Designing a minibinder against a Chloroflexota nucleotidyltransferase family protein

The target is a nucleotidyltransferase family protein from Chloroflexota, possibly a single domain of it.

Target sequence: MSETTVAGVSYKTNEVLQILRDNLPALRAQFGVTRLALFGSIARGEASVDSDVDLLVELERPLGFAFVDLATELEKQLGRPVDLATFNSFRETARNPRRRAMIVAIEEDMTFVEAAP

Starting minibinder: SLEEEIEELEEELVDFLRRAKRRFKKDRYLVHAFKYMEELFMFGGPSLEQIREIKSKVQEVIDSSEDEEIKETLKRLLKLAEKYHEILEKVLAQ

This is the structural model for those sequences.
Amino acid sequence: MSETTVAGVSYKTNEVLQILRDNLPALRAQFGVTRLALFGSIARGEASVDSDVDLLVELERPLGFAFVDLATELEKQLGRPVDLATFNSFRETARNPRRRAMIVAIEEDMTFVEAAP
Amino acid sequence: SLEEEIEELEEELVDFLRRAKRRFKKDRYLVHAFKYMEELFMFGGPSLEQIREIKSKVQEVIDSSEDEEIKETLKRLLKLAEKYHEILEKVLAQ
């Protein structure tokens, strides 16, 4: 079953954003997450039942293999597969001219997760 | 040359990791681990510290796994990582 946009509002997108907002303080404390952005089909309101959650993360420090633990924790919180990348990896990909158009499209569609005041 | 050897090995490792990621897509830890390593080899290759960590973590999973297919795949990965480490040391020594 695919998520369906109703009256211009995606229920799946808002649900994912709320879970991420609620957990951002813990992610910051445990993994040094400074920014988190949702992109891809869920951010666009076009998710299917099988869609991964596409996330970009900014980190205050390199994680090494703890990056794998971060991705696993995000899957646990969201109850769905996650495809996690860093903003640095994103910049490296954009250096390839063949890939740059894709990166620009993602930047247009991404939604930053903002912690509640 | 050593540069050609390391680049060819990086390509082999990226291809191996992509195939392993598809093969074990239901093991979510392995999918994320393979993706993390794939990106390191794709974008300039791991540093000495990073390749040591890869070898250590891969060995940990080999030692703890009860799945013979996972162990076989990780033993192959470990051989490639050991070869990469050896060549990287030579590249850095020149």

All structures and binding effects described here are computed predictions, and none should be taken as an experimental result.

Step 1. Y29D+E39K+K57N edits the starting design, which serves as the first parent. On the binder's second helix, Tyr29 rests against the target's Val68 and Glu39 hydrogen bonds to the target's Ser89; on its third helix, Lys57 lies against target Phe65. The combination is predicted to be strongly deleterious, and the parent stays. Lys39 finds a salt bridge with target Asp83 and touches Ala85, and Asn57 still reaches Phe65. But Asp29 only grazes target Val68 and Thr72, the binder shifts, and its Ala33 and Tyr36 come off Val68. A carboxylate beside a hydrophobic patch is a plausible cost, though the three edits cannot be separated.

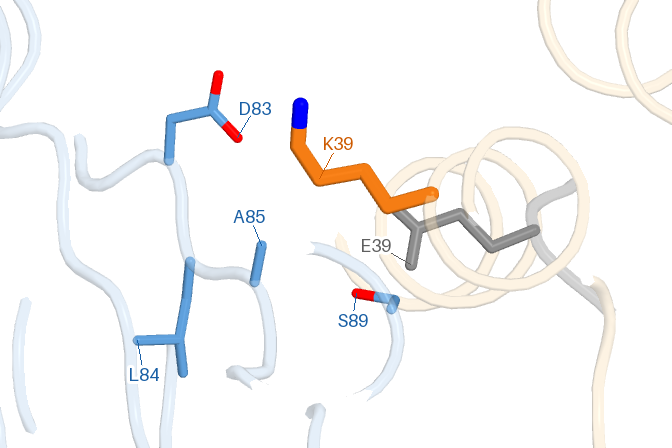
E39K near target Asp83, Leu84, Ala85 and Ser89, with the old side chain in gray, the new one in orange and target residues in blue. These views use one predicted model apiece and draw its polar contacts as dashes; the discussion ignores those that don't recur across predictions.

Step 2. K57L replaces the binder lysine that lies against target Phe65. The edit is predicted to be strongly deleterious and is dropped. Leu57 still touches the ring, but binder Tyr36 loses target Val68, and binder Glu53 loses its hydrogen bond to the Phe65 backbone. Leucine looks like a natural partner for phenylalanine, so its branched shape may fit poorly here. These small contact changes do not clearly explain so large an effect.

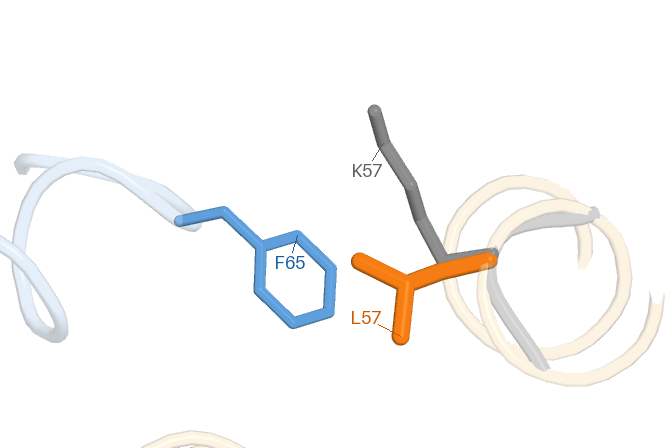
K57L beside target Phe65, with the old binder laid onto the new pose.

Step 3. A33N+K35A+E53P edits the binder's second and third helices. Ala33 touches target Val68, Lys35 forms a salt bridge with target Asp83 and a hydrogen bond to the Leu84 backbone, and Glu53 lies against target Phe65 while bonding to its backbone. Together the edits are predicted to be deleterious, so none is kept. Asn33 meets Phe65 instead, Ala35 only brushes target Phe67 and Leu84, and Pro53 hardly reaches Phe65. Binder Glu39 picks up a hydrogen bond to target Thr86, while Tyr36 loses Val68. Removing the salt bridge and putting proline into a helix are both likely liabilities.

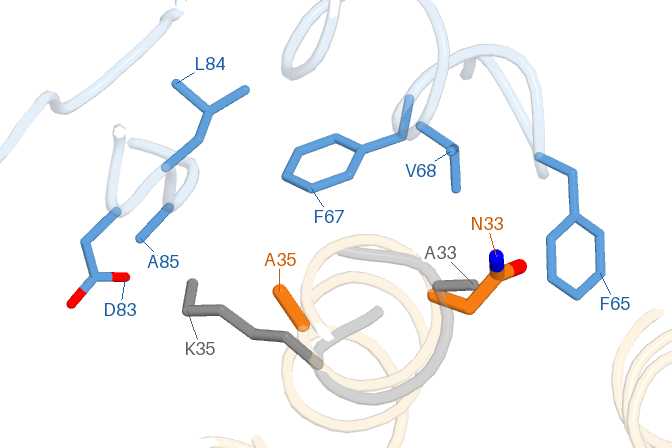
A33N and K35A with target Phe65, Phe67, Val68, Asp83, Leu84 and Ala85.

Step 4. Y29M+E39I+I54A changes the binder's Tyr29, on target Val68; Glu39, hydrogen bonded to target Ser89; and Ile54, on target Phe65. This set is predicted to be beneficial and becomes the parent. Met29 and Ala54 keep their predecessors' partners, while Ile39 settles against target Phe67 and Ala85. Binder Lys35 now also leans on Phe67, and the backbone of binder Met42 hydrogen bonds to target Arg99. Covering a nonpolar patch with isoleucine is an attractive explanation, but the credit belongs to the set. The gain comes even though binder Ala33 and Tyr36 leave Val68 and Glu53 loses its bond to the Phe65 backbone, so those contacts appear dispensable.

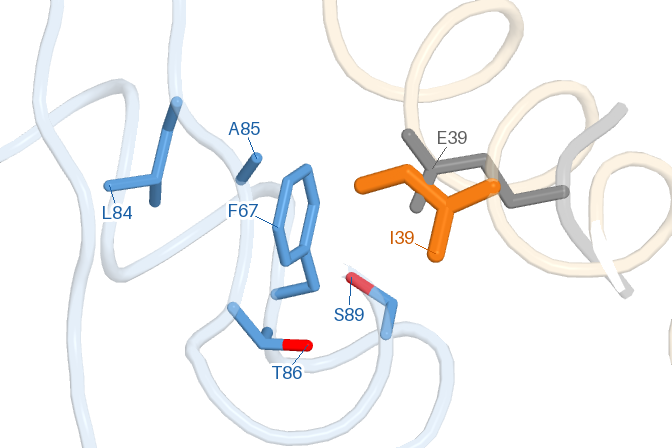
E39I with target Phe67, Leu84, Ala85, Thr86 and Ser89.

Step 5. H32N+F43A+E89K comes next. Binder His32 lies across Val68, Ala71 and Glu75 on a target helix and hydrogen bonds to Glu75. Binder Phe43 now touches target Ser89, and the binder's own Glu89, on its fourth helix, has no lasting partner on the target. The result is predicted to be strongly deleterious, leaving the parent in place. Asn32 keeps Ala71 and bonds to target Thr72 and Glu75 but gives up Val68, and neither Ala43 nor Lys89 holds on to the target. The binder moves: its Arg28 reaches target Pro81, while the Lys35–Phe67, Ile39–Ala85 and Met42–Arg99 contacts disappear. An added hydrogen bond does not seem to make up for the lost packing.

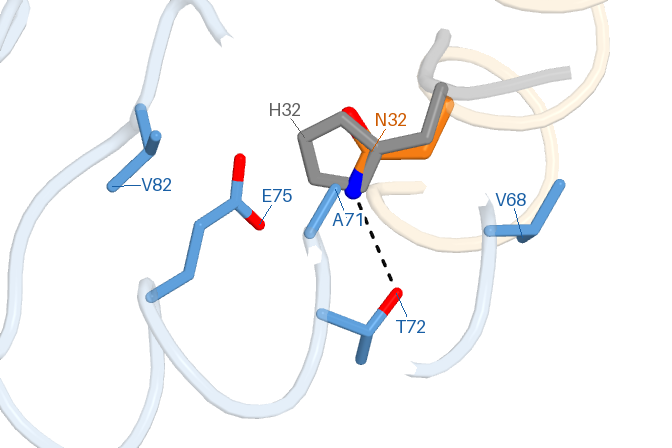
H32N with target Val68, Ala71, Thr72, Glu75 and Val82.

Step 6. E7G+M29H+K57F alters binder Glu7, which grazes target Arg98 from the first helix, along with Met29 on target Val68 and Lys57 on target Phe65. The net effect is predicted to be neutral, and the parent is retained. Gly7 is out of contact, while His29 and Phe57 keep the same partners. Binder Arg18 ends up near the like-charged target Arg99, and Met42 loses its bond to that residue. Unless the edits offset one another, position 57 can do without a positive charge, which suggests that the trouble with leucine lay in its shape or in the earlier parent's fit.

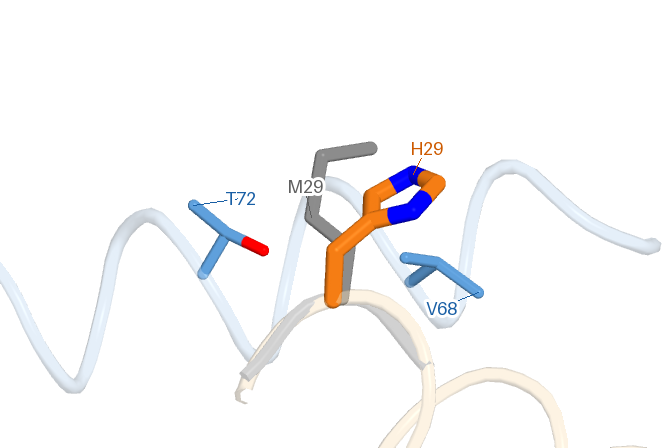
M29H beside target Val68 and Thr72.

Step 7. F43A, this time alone, trims the binder phenylalanine that touches target Ser89 near the end of the second helix. It is predicted to be beneficial, and the variant is the new parent. Ala43 still touches Ser89, so the contacts offer no direct explanation. A bulky ring may be an awkward neighbor for the polar target surface around Ser89, Glu92 and Thr93, where a methyl group is enough. The result also suggests that the penalty in step 5 came from the accompanying edits.

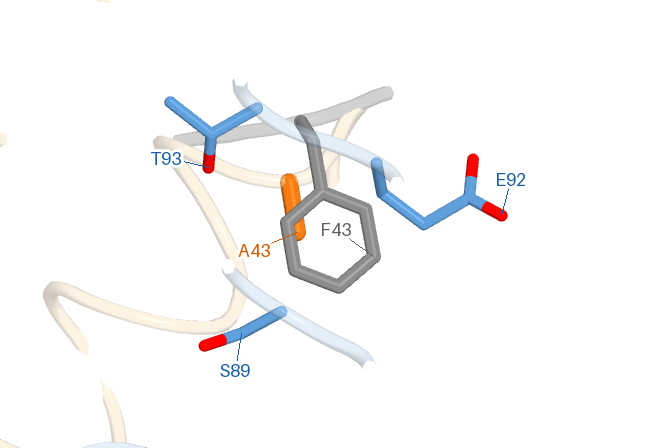
F43A with target Ser89, Glu92 and Thr93.

Step 8. Y36F removes the hydroxyl from binder Tyr36, which lies against target Gly64, Phe65 and Phe67. The change is predicted to be neutral and is not carried forward. Phe36 keeps all the same neighbors, so the aromatic ring probably does the work, with little help from the hydroxyl.

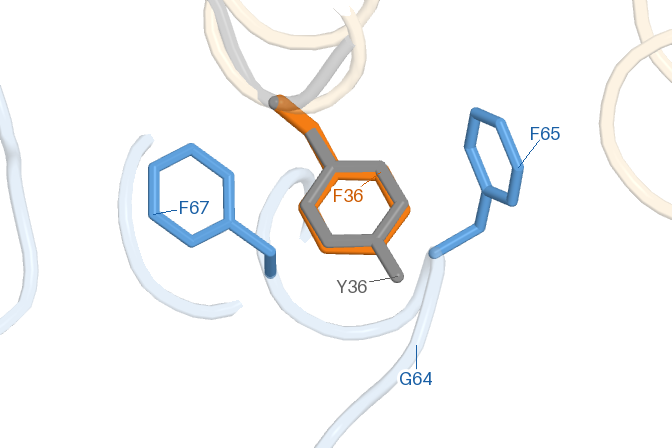
Y36F with target Gly64, Phe65 and Phe67.

Step 9. H32F+M42T+E53I replaces binder His32, which spans target Val68, Ala71 and Glu75, and binder Glu53, which touches target Phe65. It also replaces Met42, which rests on target Arg99 and makes backbone hydrogen bonds to Thr93 and Arg99. This trio is predicted to be strongly deleterious and is discarded. Phe32 merely skims target Phe67, Thr42 skims target Met102, and Ile53 loses touch with the target. Phenylalanine cannot hydrogen bond to Glu75 as histidine does, and threonine lacks methionine's reach, so either loss could contribute.

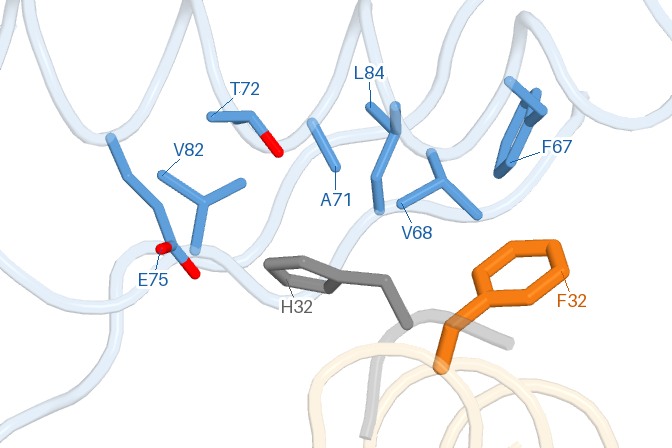
H32F with target Phe67, Val68, Ala71, Thr72, Glu75, Val82 and Leu84.

Step 10. M29Y+K35R+Y36E edits the binder's second helix. Met29 touches target Val68, Lys35 leans on target Phe67 and pairs with Asp83, and Tyr36 covers target Gly64, Phe65 and Phe67. The variant is predicted to be strongly deleterious, and the parent stands. It cannot be placed reliably on the target, so there are no new contacts to read. Tyr29 was present in the starting design and arginine preserves lysine's charge, which makes Y36E the leading suspect: it would put a carboxylate against two phenylalanines.

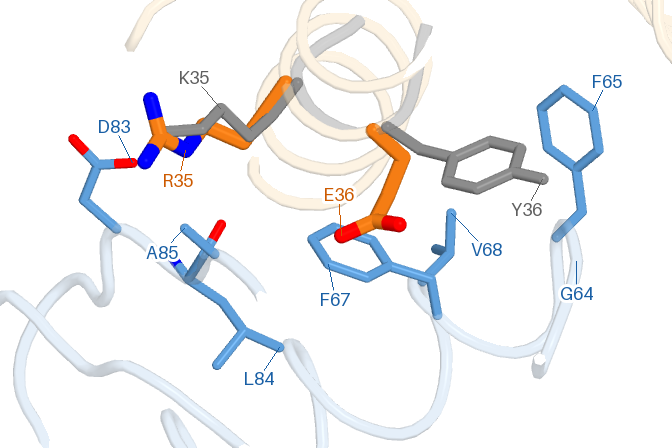
Y36E and K35R laid onto the parent's pose, with target Gly64, Phe65, Phe67, Val68, Asp83, Leu84 and Ala85.

Step 11. A43V enlarges the binder alanine that touches target Ser89. A neutral effect is predicted, so alanine stays. Val43 reaches target Glu92 as well as Ser89, and binder Arg28 lies more closely against target Glu75. There appears to be room for a slightly larger side chain, but no reward for the extra contact.

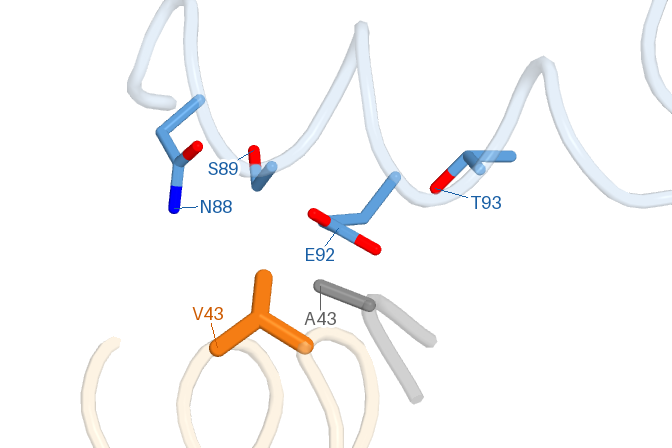
A43V with target Asn88, Ser89, Glu92 and Thr93.

Step 12. K35L swaps out the binder lysine that leans on target Phe67 and forms a salt bridge with Asp83. On its own, this edit is predicted to be deleterious, and Lys35 is kept. Leu35 touches target Phe67, Asp83 and Leu84, so packing survives while the charge pair is lost. Lysine probably suits this spot because it does both jobs, laying its hydrocarbon stem on the ring and offering its amine to the carboxylate.

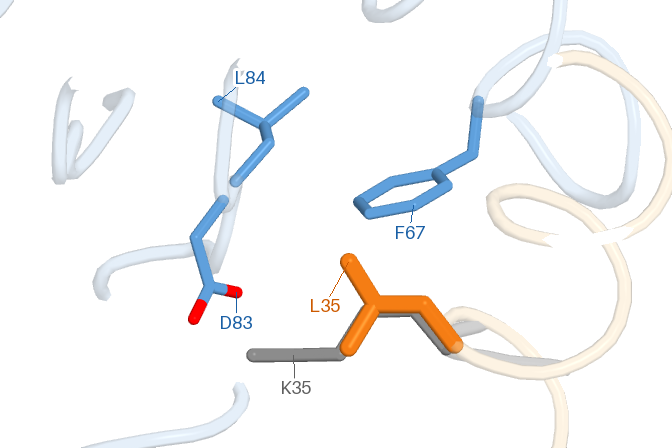
K35L with target Phe67, Asp83 and Leu84.

Step 13. H32N+I39Q+V61L changes binder His32, on target Val68, Ala71 and Glu75; Ile39, on target Phe67, Ala85 and Ser89; and Val61, a third-helix residue with no regular target contact. The outcome is predicted to be strongly deleterious, and the parent is unchanged. Asn32 again trades Val68 for a hydrogen bond to target Thr72, Gln39 disengages, and Leu61 stays out of the interface. Binder Arg28 gains target Pro81 and Ala33 regains Val68. Lys35 bonds to the backbone of target Val82 but leaves Phe67, and Ala54 leaves Phe65. Reduced cover for the target's phenylalanines is a likely cause. Asn32 has now appeared in two poorly scoring designs, although never as the only edit.

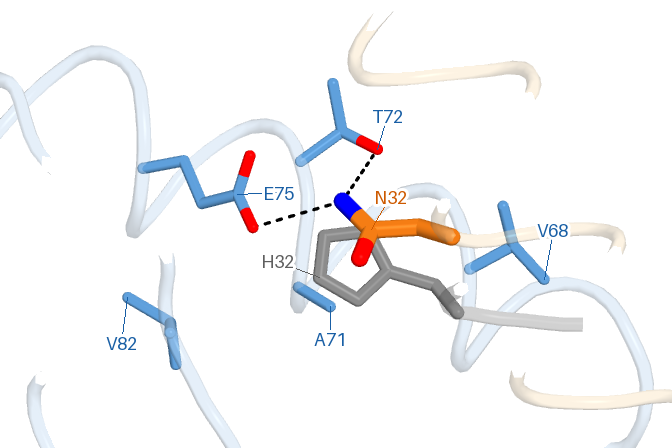
H32N with target Val68, Ala71, Thr72, Glu75 and Val82.

Step 14. E11Y+K35S+A43H replaces binder Glu11, which forms a salt bridge with target Arg98; Lys35, the partner of target Phe67 and Asp83; and Ala43, beside target Ser89. These edits are predicted to be strongly deleterious and are set aside. Tyr11 finds no lasting partner, Ser35 only brushes target Phe67 and Leu84, and His43 touches target Asn88 and Ser89. Losing Lys35 probably accounts for some of the damage, given step 12, and bringing a ring back to position 43 may add to it.

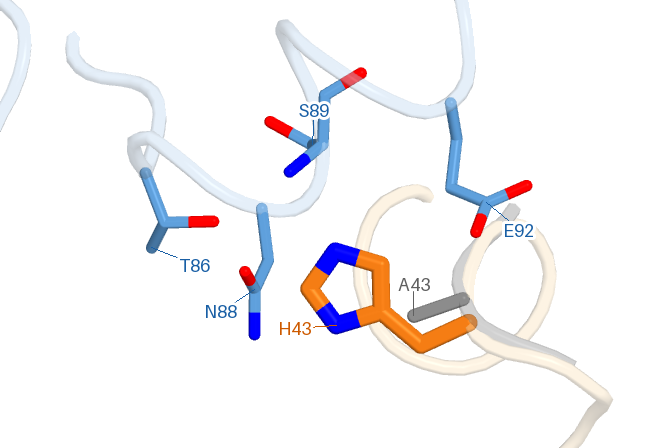
A43H with target Thr86, Asn88, Ser89 and Glu92, with the old binder laid onto the new pose.

Step 15. E11M+E53Q+A54L alters binder Glu11, paired with target Arg98, and Glu53 and Ala54, both against target Phe65. The set is predicted to be neutral, so the parent carries on. Met11 just grazes target Arg99, and Gln53 and Leu54 have only a light hold on Phe65. That these contacts can fade without a net penalty suggests they are peripheral.

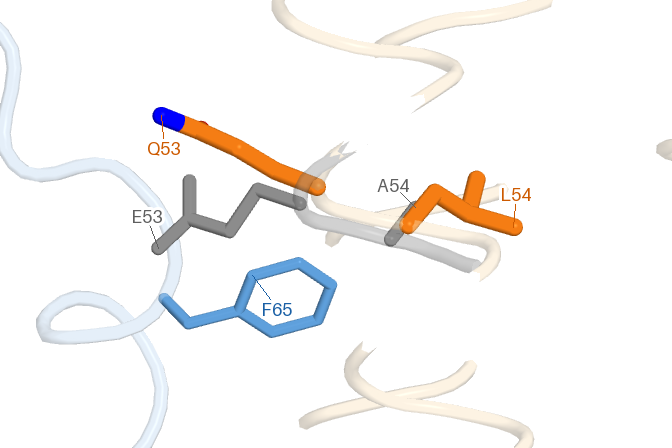
E53Q and A54L beside target Phe65.

Step 16. E53M changes only the binder glutamate that touches target Phe65. It is predicted to be neutral and is not adopted. Met53 makes glancing contact with the ring. In this parent, position 53 seems to need no negative charge and to gain nothing from a flexible nonpolar chain.

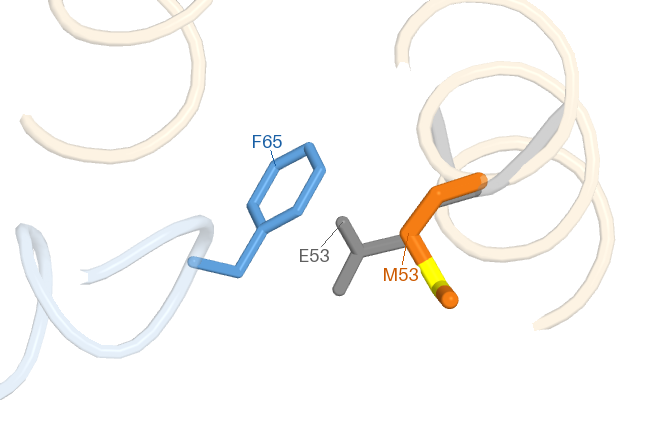
E53M beside target Phe65.

Step 17. R28K+M42V+E53L edits binder Arg28, which forms a salt bridge with target Glu75; Met42, which engages target Thr93 and Arg99; and Glu53, on target Phe65. A strongly deleterious effect is predicted, and the parent remains. Lys28 scarcely reaches Glu75, Val42 touches Thr93 but loses Arg99 and the backbone hydrogen bonds, and Leu53 drifts out of contact. Since position 53 tolerates weaker contact, suspicion falls mainly on 28 and 42. As in step 9, a short, beta-branched residue at 42 coincides with lost backbone bonds, perhaps because it changes how the helix sits on the target.

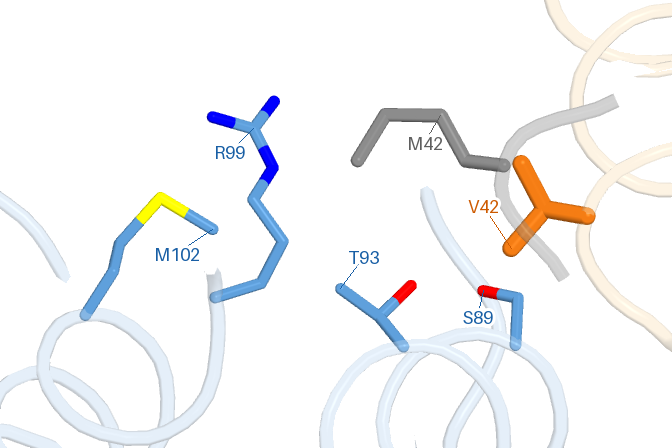
M42V with target Ser89, Thr93, Arg99 and Met102.

Step 18. E11V removes the binder glutamate that pairs with target Arg98. The edit is predicted to be neutral, and Glu11 stays. Val11 has no persistent contact with the target, so this salt bridge apparently adds little, perhaps because water competes well for charges at the edge of an interface. Compare Lys35, whose replacement does carry a predicted cost.

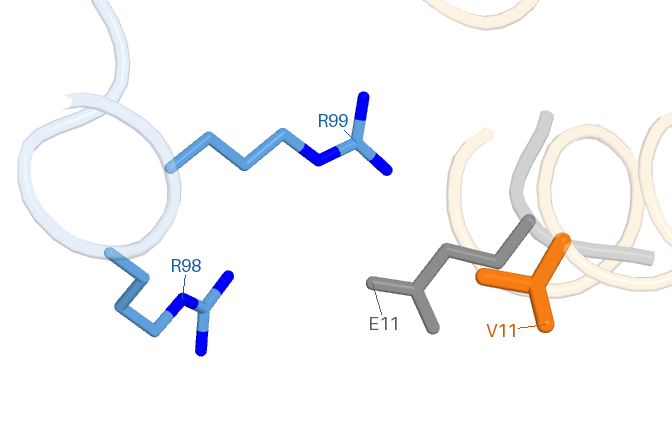
E11V near target Arg98 and Arg99.

The best design overall is the parent from step 7, carrying Y29M+E39I+F43A+I54A. It is predicted to be a large improvement on the start, and its interface is modelled with confidence.

Final minibinder: SLEEEIEELEEELVDFLRRAKRRFKKDRMLVHAFKYMEILFMAGGPSLEQIREAKSKVQEVIDSSEDEEIKETLKRLLKLAEKYHEILEKVLAQ

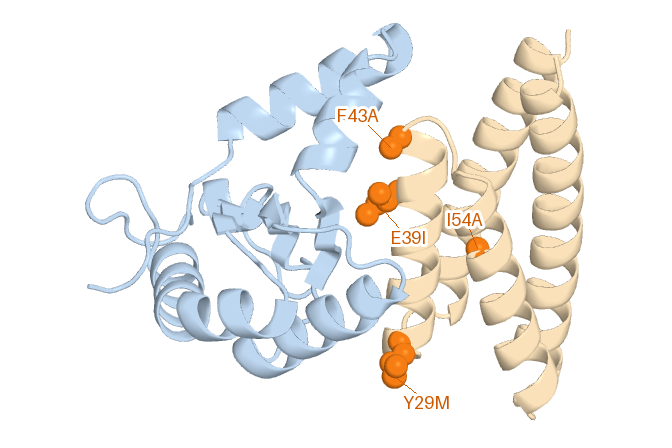
The final complex, with the target in pale blue, the binder in pale orange and the side chains that differ from the start as orange spheres.

For this target, the predictions favor a binder whose second helix covers the nonpolar surface formed by Phe65, Phe67, Val68 and Ala85. Binder position 36 takes an aromatic ring, either tyrosine or phenylalanine. Isoleucine at 39 and methionine at 29 are supported as part of a set with Ala54, while Met37 also touches target Phe65 but is untested. Single edits give the clearest guidance: keep lysine at 35, where it meets both Phe67 and Asp83 of the target, and keep position 43 small, as alanine or valine.

Evidence from combined edits also favors His32 and Arg28 facing target Glu75, and Met42 against target Arg99. Binder positions 11 and 53 are more forgiving, as 54 seems to be, though none of their neutral replacements offers a gain. The predictions argue against leucine at 35 or 57 and phenylalanine at 43. More tentatively, they disfavor acidic residues at 29 or 36, polar residues at 39, beta-branched residues at 42 and proline at 53.